Interviewer: How does a binder grip a site made of strands, a stretch of helix and loops, where nonpolar side chains lie among polar groups that water is reluctant to leave? That is the problem here. The target is known simply as Secreted protein, and the binder is a nanobody.

The target sequence is: MKKLVTGGLIAAGITLGLIGAPSASAEYMTICPSQVSAVVTANTSCGFADNVFRGFYGQPGWSPLVYSPATGKVYRMHCAPATTTNWGEAKRCWGIGYGGDLLVVYID

The starting nanobody is: EVQLLESGGGLVQPGGSLRLSCAASGFNLEGYFMSWVRQAPGKGPEWVSGIVVAFGVTYYADSVQGRFTISRDNSKNTLYLQMNSLRAEDTAVYYCARNSSGYGTAIDPIRDIDSRGQGTLVTVSS

This is the structural model for those sequences.
């Protein structure tokens, strides 16, 4: 499921207005069945994204070591806070694959 | 000097269990990503499981997920592999491996081994 990041609320007149939020676009993510991780780049899988979730919360700091079942490699991921429409504050985690490809997942 | 000594292998029937140990000396396990790697007769090495030792975060190959458990005892500087529900295809020499702590983008846990032991043989046969 793709998600939009919205930047705010546009208030209209009280009597007849609908309060609408201005839309913002960001990376599209697909939430994994676990509901705690999401994949962004095509070279990521839900097995990997779930491992990023477990790795992040099991290791201190913001750069966990995480194994990918799809590639058979262990990656140093780099996470930072990110705002999402479904989870509010989440973490965007990125890494560089063996061939230089960007790996991106989100975790709750 | 860095040494890794595996033990606990043996002959076991399908469905059985074994617990492997890896005693480390010359370094502290806590500084490393540590792996179990196995090699079946006539085949190349296969990564089985790994652990971020300092924090106890574990990872498994799909072929062993749910059946094998990697763990460690930092006070004994020892790594373990509990193997349950063993199958004939688990027959191999099992090696304890210290992966390089390489700074950068990725660790290949088969190619980036800077030390390993002599191995312990596990045979799963009827």
């Amino acid at each position: 499921m793709k998600k939009l990041v919205t930047g705010g609320l546009i208030a209209a007149g009280i009597t007849l207005g609908l309060i609408g939020a201005p839309s913002a676009s960001a990376e599209y993510m697909t939430i994994c069945p676990s509901q705690v991780s999401a994949v962004v780049t095509a070279n990521t899988s839900c097995g990997f994204a779930d491992n990023v979730f477990r790795g992040f919360y099991g290791q201190p700091g913001w750069s966990p070591l995480v194994y990918s079942p799809a590639t058979g490699k262990v990656y140093r991921m780099h996470c930072a806070p990110a705002t999402t429409t479904n989870w509010g504050e989440a973490k965007r985690c990125w890494g560089i694959g063996y061939g230089g490809d960007l790996l991106v997942v989100y975790i709750d | 000097e860095v040494q890794l000594l595996e033990s606990g292998g043996g002959l076991v029937q399908p469905g059985g269990s074994l617990r492997l140990s890896c005693a480390a000396s010359g370094f502290n396990l806590e500084g490393y990503f540590m792996s179990w790697v196995r090699q079946a007769p006539g085949k190349g090495p296969e990564w089985v499981s790994g652990i971020v030792v300092a924090f106890g975060v574990t990872y498994y190959a799909d072929s062993v997920q749910g059946r094998f458990t990697i763990s460690r005892d930092n006070s004994k500087n020892t790594l373990y592999l509990q193997m349950n529900s063993l199958r004939a295809e688990d027959t191999a020499v099992y090696y304890c491996a210290r992966n390089s702590s390489g700074y950068g983008t990725a660790i290949d846990p088969i190619r980036d081994i800077d030390s390993r032991g002599q191995g312990t043989l596990v045979t799963v046969s009827s």

Designer: It has to repay the displaced water with close fit and well-placed hydrogen bonds. Every structure and binding effect we discuss is inferred by computation, not measured. Each candidate carries one substitution and is compared with the incumbent, the best design so far. Numbering runs sequentially along each chain and follows no antibody scheme.

Interviewer: To decide what to keep, may I ask whether Y59→M, in the binder's CDR2, should bind worse than the starting design?

Designer: Yes, it is predicted to be far worse. Binder Y59 lies against target N51, L65, V66 and Y67 and hydrogen-bonds to the L65 backbone. Methionine has neither the ring nor the hydroxyl, which may be why the candidate has no reliable placement on the target.

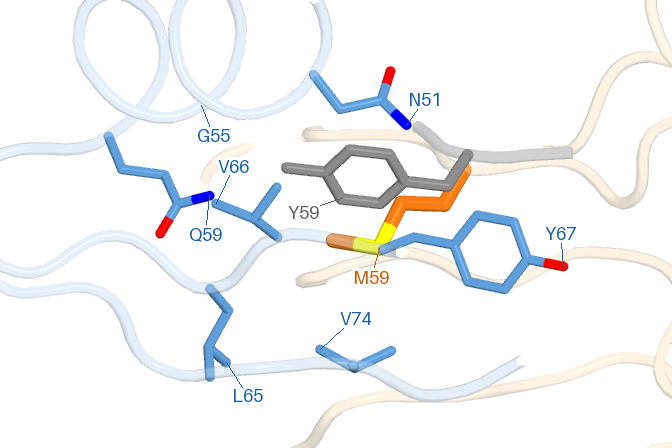
Binder Y59→M is shown near target N51, L65, V66 and Y67, with the old side chain gray, the new one orange and target residues blue. Each close-up shows one of several predicted models, with close polar atoms joined by dashes; a bond that most other predictions lack is treated as absent in the text.

Interviewer: Does the F55→L candidate, also in CDR2, bind less well than the incumbent?

Designer: Yes, far less well in the prediction. Binder F55 rests against Q59 and P60 in a target loop, and with leucine no convincing complex emerges. Leucine is still hydrophobic, so I suspect the flat ring matters, since aromatic faces often sit well against proline.

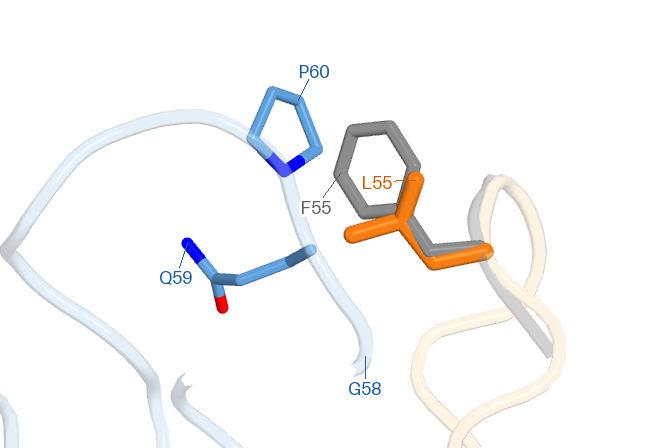
Binder F55→L is shown with target G58, Q59 and P60.

Interviewer: Is P109→H, in CDR3, a poorer binder than the incumbent?

Designer: Yes, a far poorer one, as modelled. Binder P109 only grazes target G72 and K73, yet histidine leaves the binding arrangement uncertain. Such faint contacts do not explain the loss. Proline may hold the loop in shape, or histidine may be too bulky.

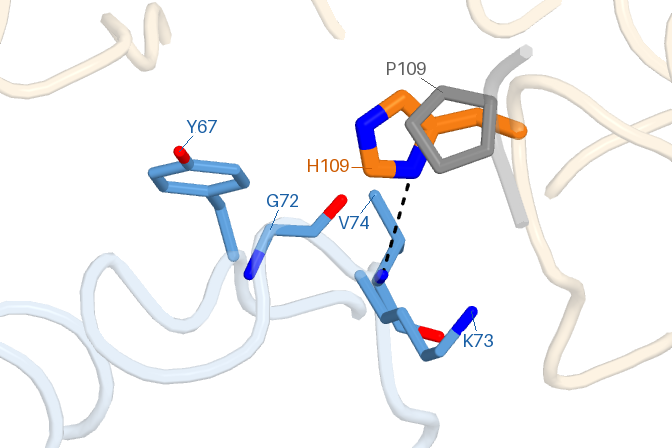
Binder P109→H is shown with target Y67, G72, K73 and V74.

Interviewer: What is your best estimate for binder F55→M: does it strengthen, weaken or preserve binding?

Designer: It weakens it greatly, by this estimate. The ring that meets target Q59 and P60 is gone, and the candidate cannot be positioned with confidence. Methionine is flexible and nonpolar, but like leucine it apparently cannot stand in for an aromatic face.

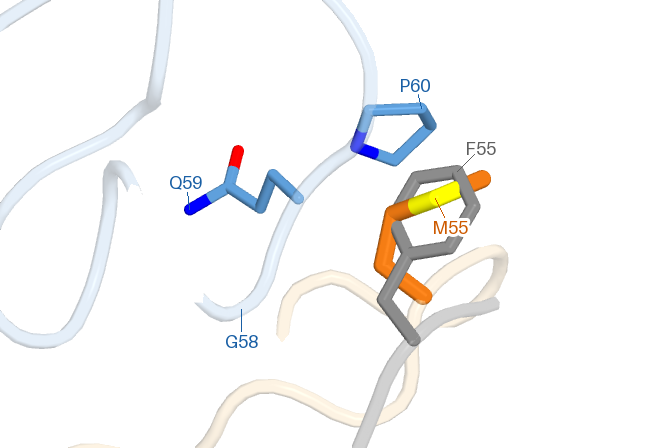
Binder F55→M is shown beside target G58, Q59 and P60.

Interviewer: Should the binder with Y59→L fare worse than the incumbent?

Designer: Yes, its computed binding is far worse, with no dependable bound structure. Leucine probably cannot cover the surface that tyrosine spans from target N51 to Y67, and its side chain cannot hydrogen-bond to the target's L65 backbone.

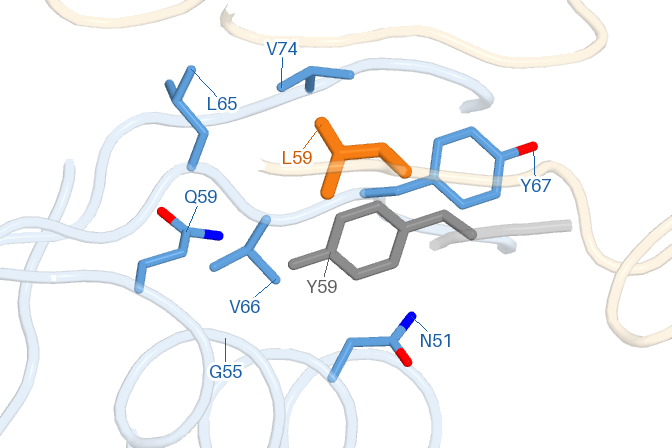
Binder Y59→L is shown among target N51, L65, V66 and Y67.

Interviewer: Does V57→T, in CDR2, bind less well than the incumbent?

Designer: Yes, less well by prediction, though the drop is smaller than those so far. Binder V57 nestles against target G58 and Q59. Threonine has a similar shape but swaps a methyl for a hydroxyl, and it trades that packing for a hydrogen bond to the G58 backbone. The bond seems not to repay the lost contact and the cost of taking a hydroxyl out of water.

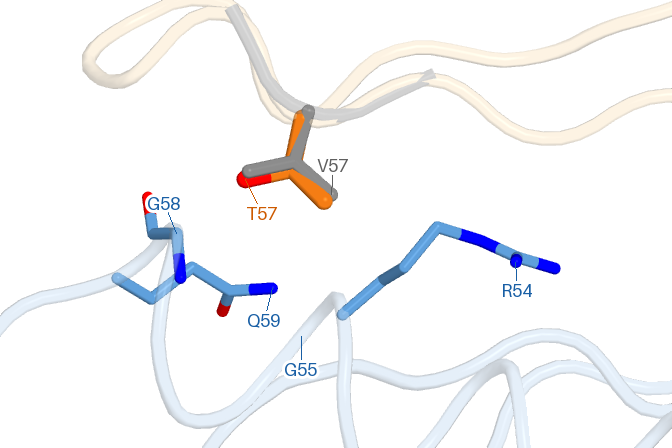
Binder V57→T is shown with target R54, G55, G58 and Q59.

Interviewer: Is the V52→S candidate, again in CDR2, a poorer binder?

Designer: Yes, it is expected to be much poorer. Binder V52 makes close contact with target Q59, whereas the serine candidate finds no well-defined fit. A smaller, polar side chain plausibly leaves that space underfilled.

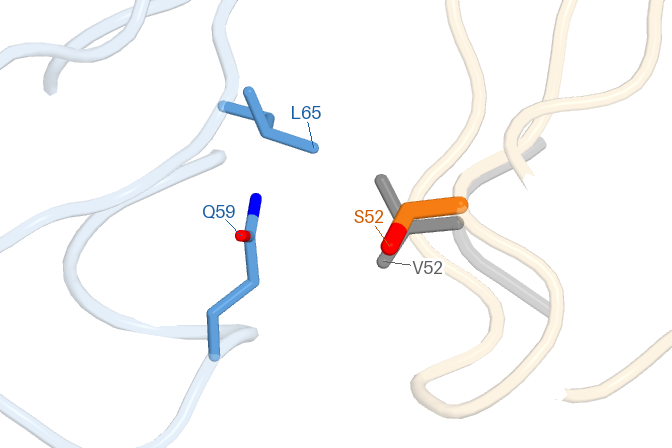
Binder V52→S is shown with target Q59 and L65.

Interviewer: Would you estimate that binder Y59→R strengthens, weakens or preserves binding?

Designer: It weakens it sharply, by this estimate, and no trustworthy complex is modelled. Arginine can donate hydrogen bonds, but it brings a charge and a flexible chain where tyrosine lays a ring against target L65, V66 and Y67. That largely nonpolar patch probably suits it badly.

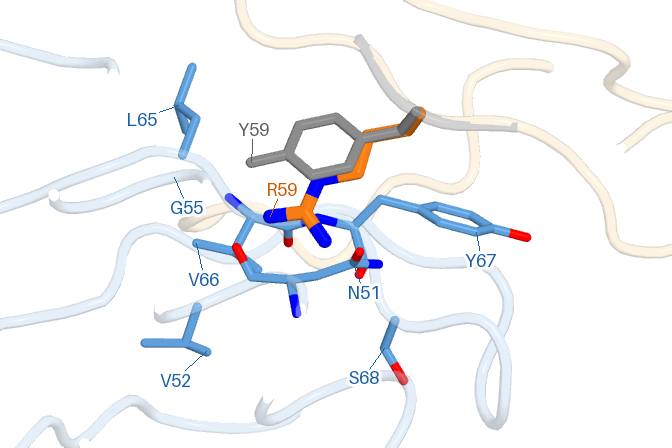
Binder Y59→R is overlaid on the earlier design's pose, near target N51, L65, V66 and Y67.

Interviewer: Should F33→Y, in CDR1, bind worse than the incumbent?

Designer: Yes, far worse, according to the prediction. Binder F33 leans on target V74, and with tyrosine the nanobody's placement becomes doubtful. The only addition is a hydroxyl, so I infer that the ring's tip lacks either room or a polar partner. The starting design remains the incumbent.

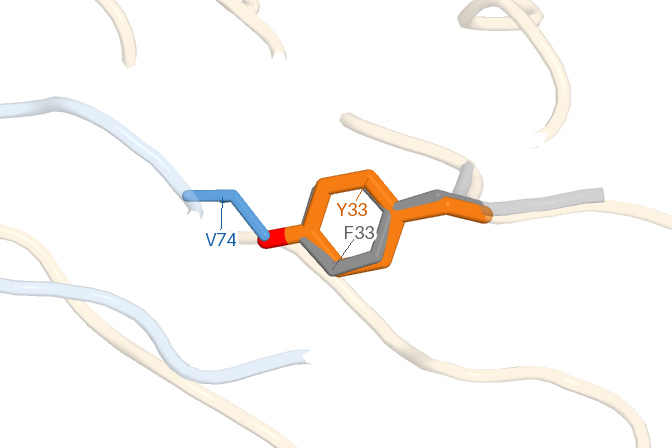
Binder F33→Y is shown beside target V74.

Interviewer: Does A106→V, in CDR3, bind less well than the incumbent?

Designer: No, it is predicted to bind better. Binder A106 touches target Y75, while valine reaches K73 and Y98 as well. Its two extra methyl groups appear to fill space among the tyrosine rings and the lysine's carbon chain. This candidate becomes the incumbent, so V106 is carried forward.

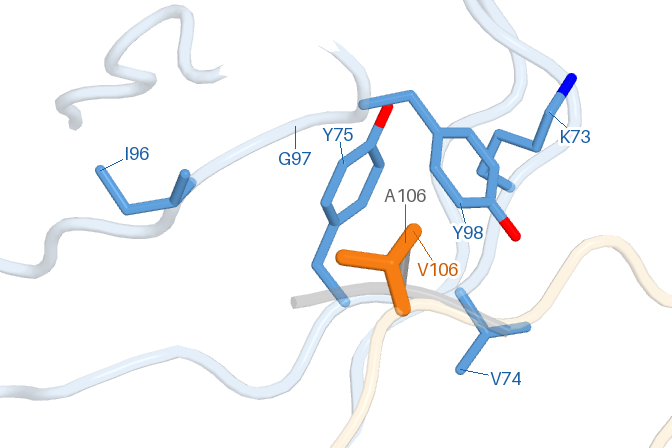
Binder A106→V is shown with target K73, Y75 and Y98.

Interviewer: On that background, is Y59→V a poorer binder?

Designer: Yes, far poorer by computation, with no credible bound arrangement. Valine is short and has no hydroxyl, so it presumably loses both tyrosine's reach across target N51, L65, V66 and Y67 and the hydrogen bond to the L65 backbone.

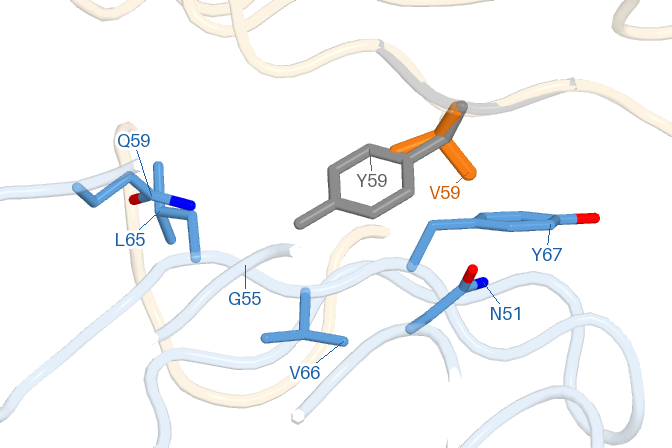
Binder Y59→V is overlaid on the earlier design's pose, near target N51, L65, V66 and Y67.

Interviewer: What is your estimate for binder V52→I: stronger, weaker or preserved binding?

Designer: Much weaker, by this estimate. In the current incumbent, binder V52 contacts both target Q59 and L65. Isoleucine keeps only Q59, and elsewhere the hydrogen bond from binder D112 to target Y98 disappears. The extra carbon may nudge the interface out of alignment. Taken with serine, this suggests a narrow tolerance around valine's size.

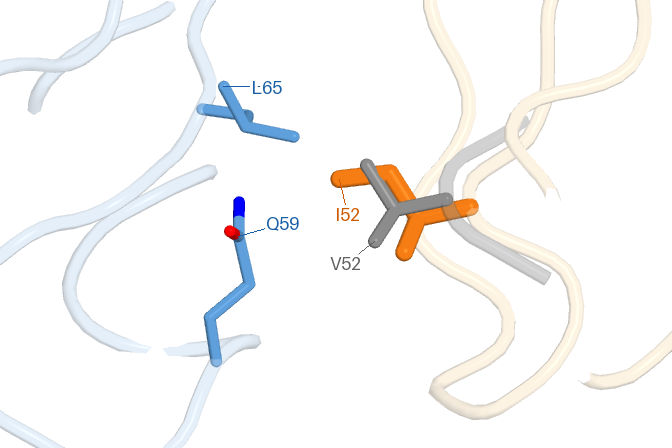
Binder V52→I is shown beside target Q59 and L65.

Interviewer: Should the binder with F55→Y do worse than the incumbent?

Designer: No, its predicted binding is about the same. Tyrosine meets target Q59 and P60 just as phenylalanine does. Set beside leucine and methionine, this supports a need for an aromatic ring, with the hydroxyl tolerated but adding nothing evident. The incumbent keeps F55.

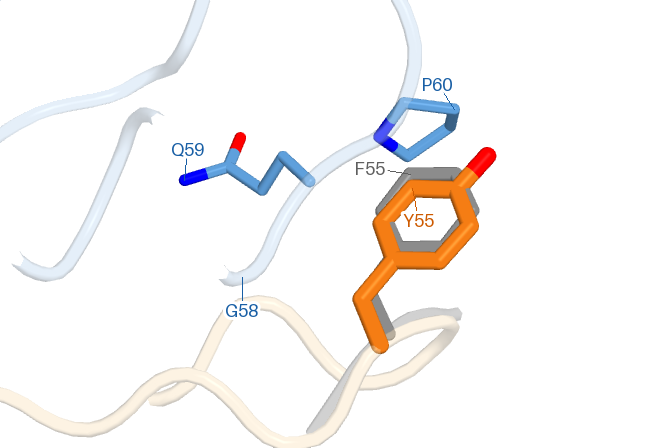
Binder F55→Y is shown with target G58, Q59 and P60.

Interviewer: Does T105→E, in CDR3, bind less well than the incumbent?

Designer: No, it binds better in the model. Binder T105 merely brushes target V74 and R76. With glutamate, the binder's backbone hydrogen-bonds to that of R76, and the residue also hydrogen-bonds to target H78. The longer side chain may reach the histidine and help settle the loop along the target strand. No salt bridge with R76 appears, so I would not assume charge pairing explains the gain. E105 joins the incumbent.

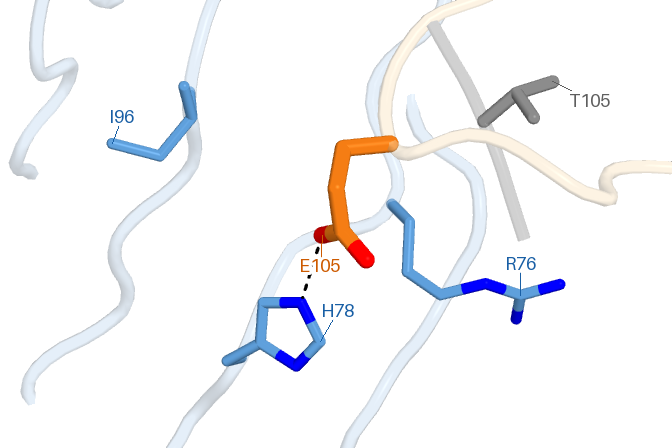
Binder T105→E is shown with target R76, H78 and I96.

Interviewer: Is I107→F, in the same loop, a poorer binder than that incumbent?

Designer: No, it is computed to be a better one. Both residues sit against target V74 and share a backbone hydrogen bond with it, so the contact changes lie nearby. Binder V106 gains target G97, and binder P109 closes onto target K73 and V74, while binder D108 loses its packing against target Y98. The larger ring seems to reseat the loop more snugly overall. F107 is carried forward.

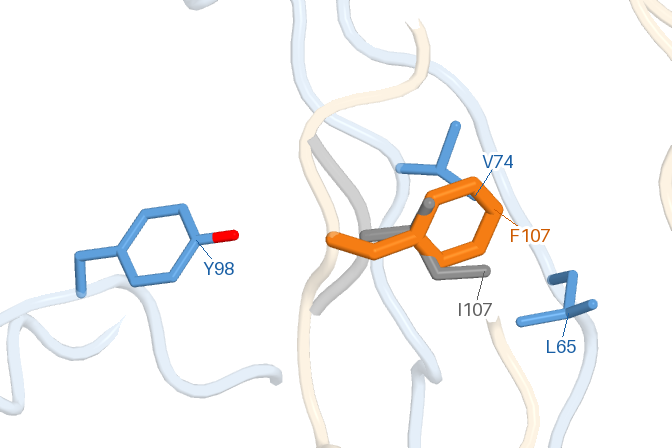
Binder I107→F is shown with target L65, V74 and Y98.

Interviewer: By your estimate, does binder F107→V strengthen, weaken or preserve binding?

Designer: It weakens it greatly, by this estimate. Valine retains the backbone hydrogen bond with target V74 but loses the packing there. Binder D108 regains its contact with target Y98, evidently without compensating. Phenylalanine outranks both isoleucine and valine, which suggests that the backbone bond needs a large side chain alongside it.

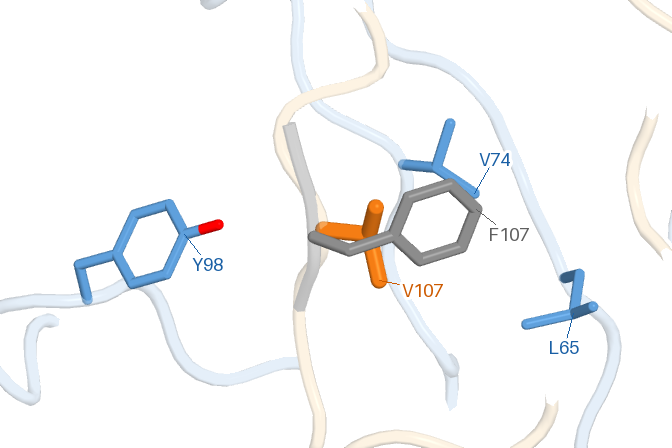
Binder F107→V is shown beside target L65, V74 and Y98.

Interviewer: Should V53→A, in CDR2, bind worse than the incumbent?

Designer: No, it is expected to bind about as well. Neither valine nor alanine at this binder position makes lasting contact with the target, so trimming the side chain probably costs the interface little. The incumbent keeps V53.

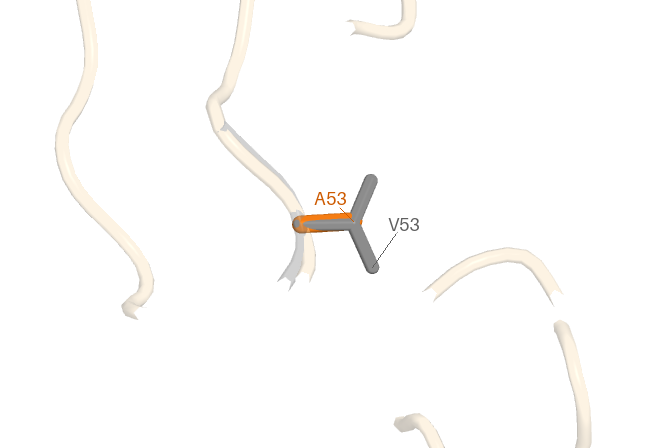
Binder V53→A is shown with no target residue near enough to be drawn.

Interviewer: Does the Y59→P candidate bind less well than the incumbent?

Designer: Yes, far less well in the prediction, which settles on no clear complex. Proline removes the ring that meets target N51, L65, V66 and Y67, along with the hydroxyl, and it may also distort the binder's backbone. Since every replacement tried here fares badly, losing tyrosine's contacts is the simplest explanation.

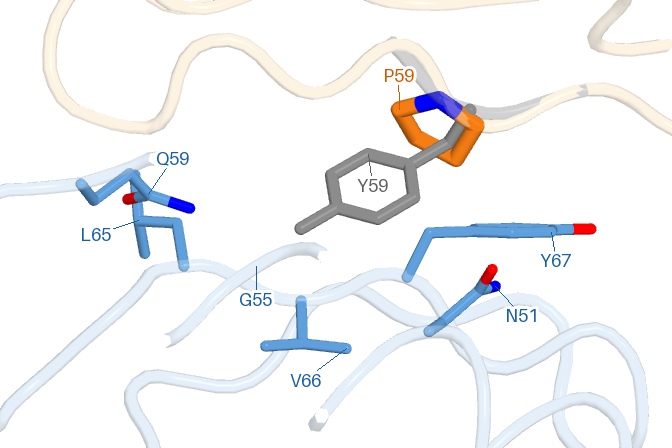
Binder Y59→P is overlaid on the earlier design's pose, near target N51, L65, V66 and Y67.

Interviewer: Which design ranks highest overall?

Designer: The one carrying A106→V, T105→E and I107→F. It is predicted to bind far better than the start, and its interface is modelled with confidence.

Its sequence is: EVQLLESGGGLVQPGGSLRLSCAASGFNLEGYFMSWVRQAPGKGPEWVSGIVVAFGVTYYADSVQGRFTISRDNSKNTLYLQMNSLRAEDTAVYYCARNSSGYGEVFDPIRDIDSRGQGTLVTVSS

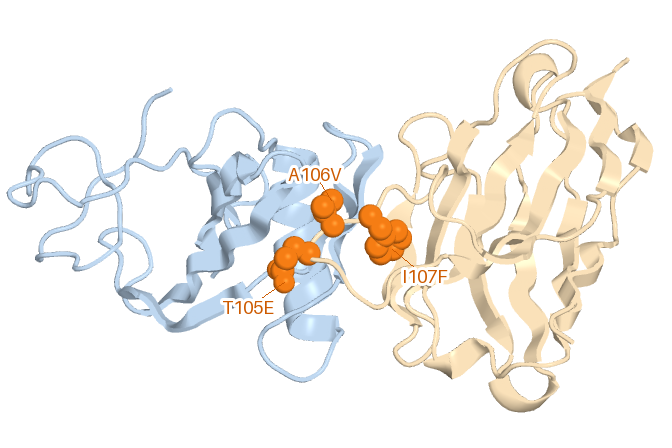
The whole final complex is shown with the target pale blue, the binder pale orange and the substituted side chains E105, V106 and F107 as orange spheres.

Interviewer: What does this target want from a binder, then?

Designer: The predictions favor a CDR3 that lies along the target strand from K73 to H78, with backbone hydrogen bonds to V74 and R76. On the binder, that means glutamate at 105 to reach target H78, valine at 106 to fit among target K73, Y75, G97 and Y98, and a large nonpolar ring at 107 against target V74. They also favor keeping binder P109. Binder D108 forms a salt bridge with target K73, binder D112 hydrogen-bonds to target Y98, and framework W47 meets target Y67, though no candidate tests those three positions.

Elsewhere on the binder, the predictions favor tyrosine at 59 against target N51 and the L65 to Y67 strand, although these candidates do not separate the ring's contribution from the hydroxyl's. Position 55 does best with an aromatic ring, either phenylalanine or tyrosine, beside target Q59 and P60. Valine suits 52 and 57, and phenylalanine suits 33.

They argue against nonaromatic replacements at 55 or 59, a hydroxyl at 33, 52 or 57, extra bulk at 52, a small side chain at 107 and histidine at 109. Position 57 also offers a broader caution: a new hydrogen bond need not improve predicted binding when it comes at the expense of close nonpolar contact.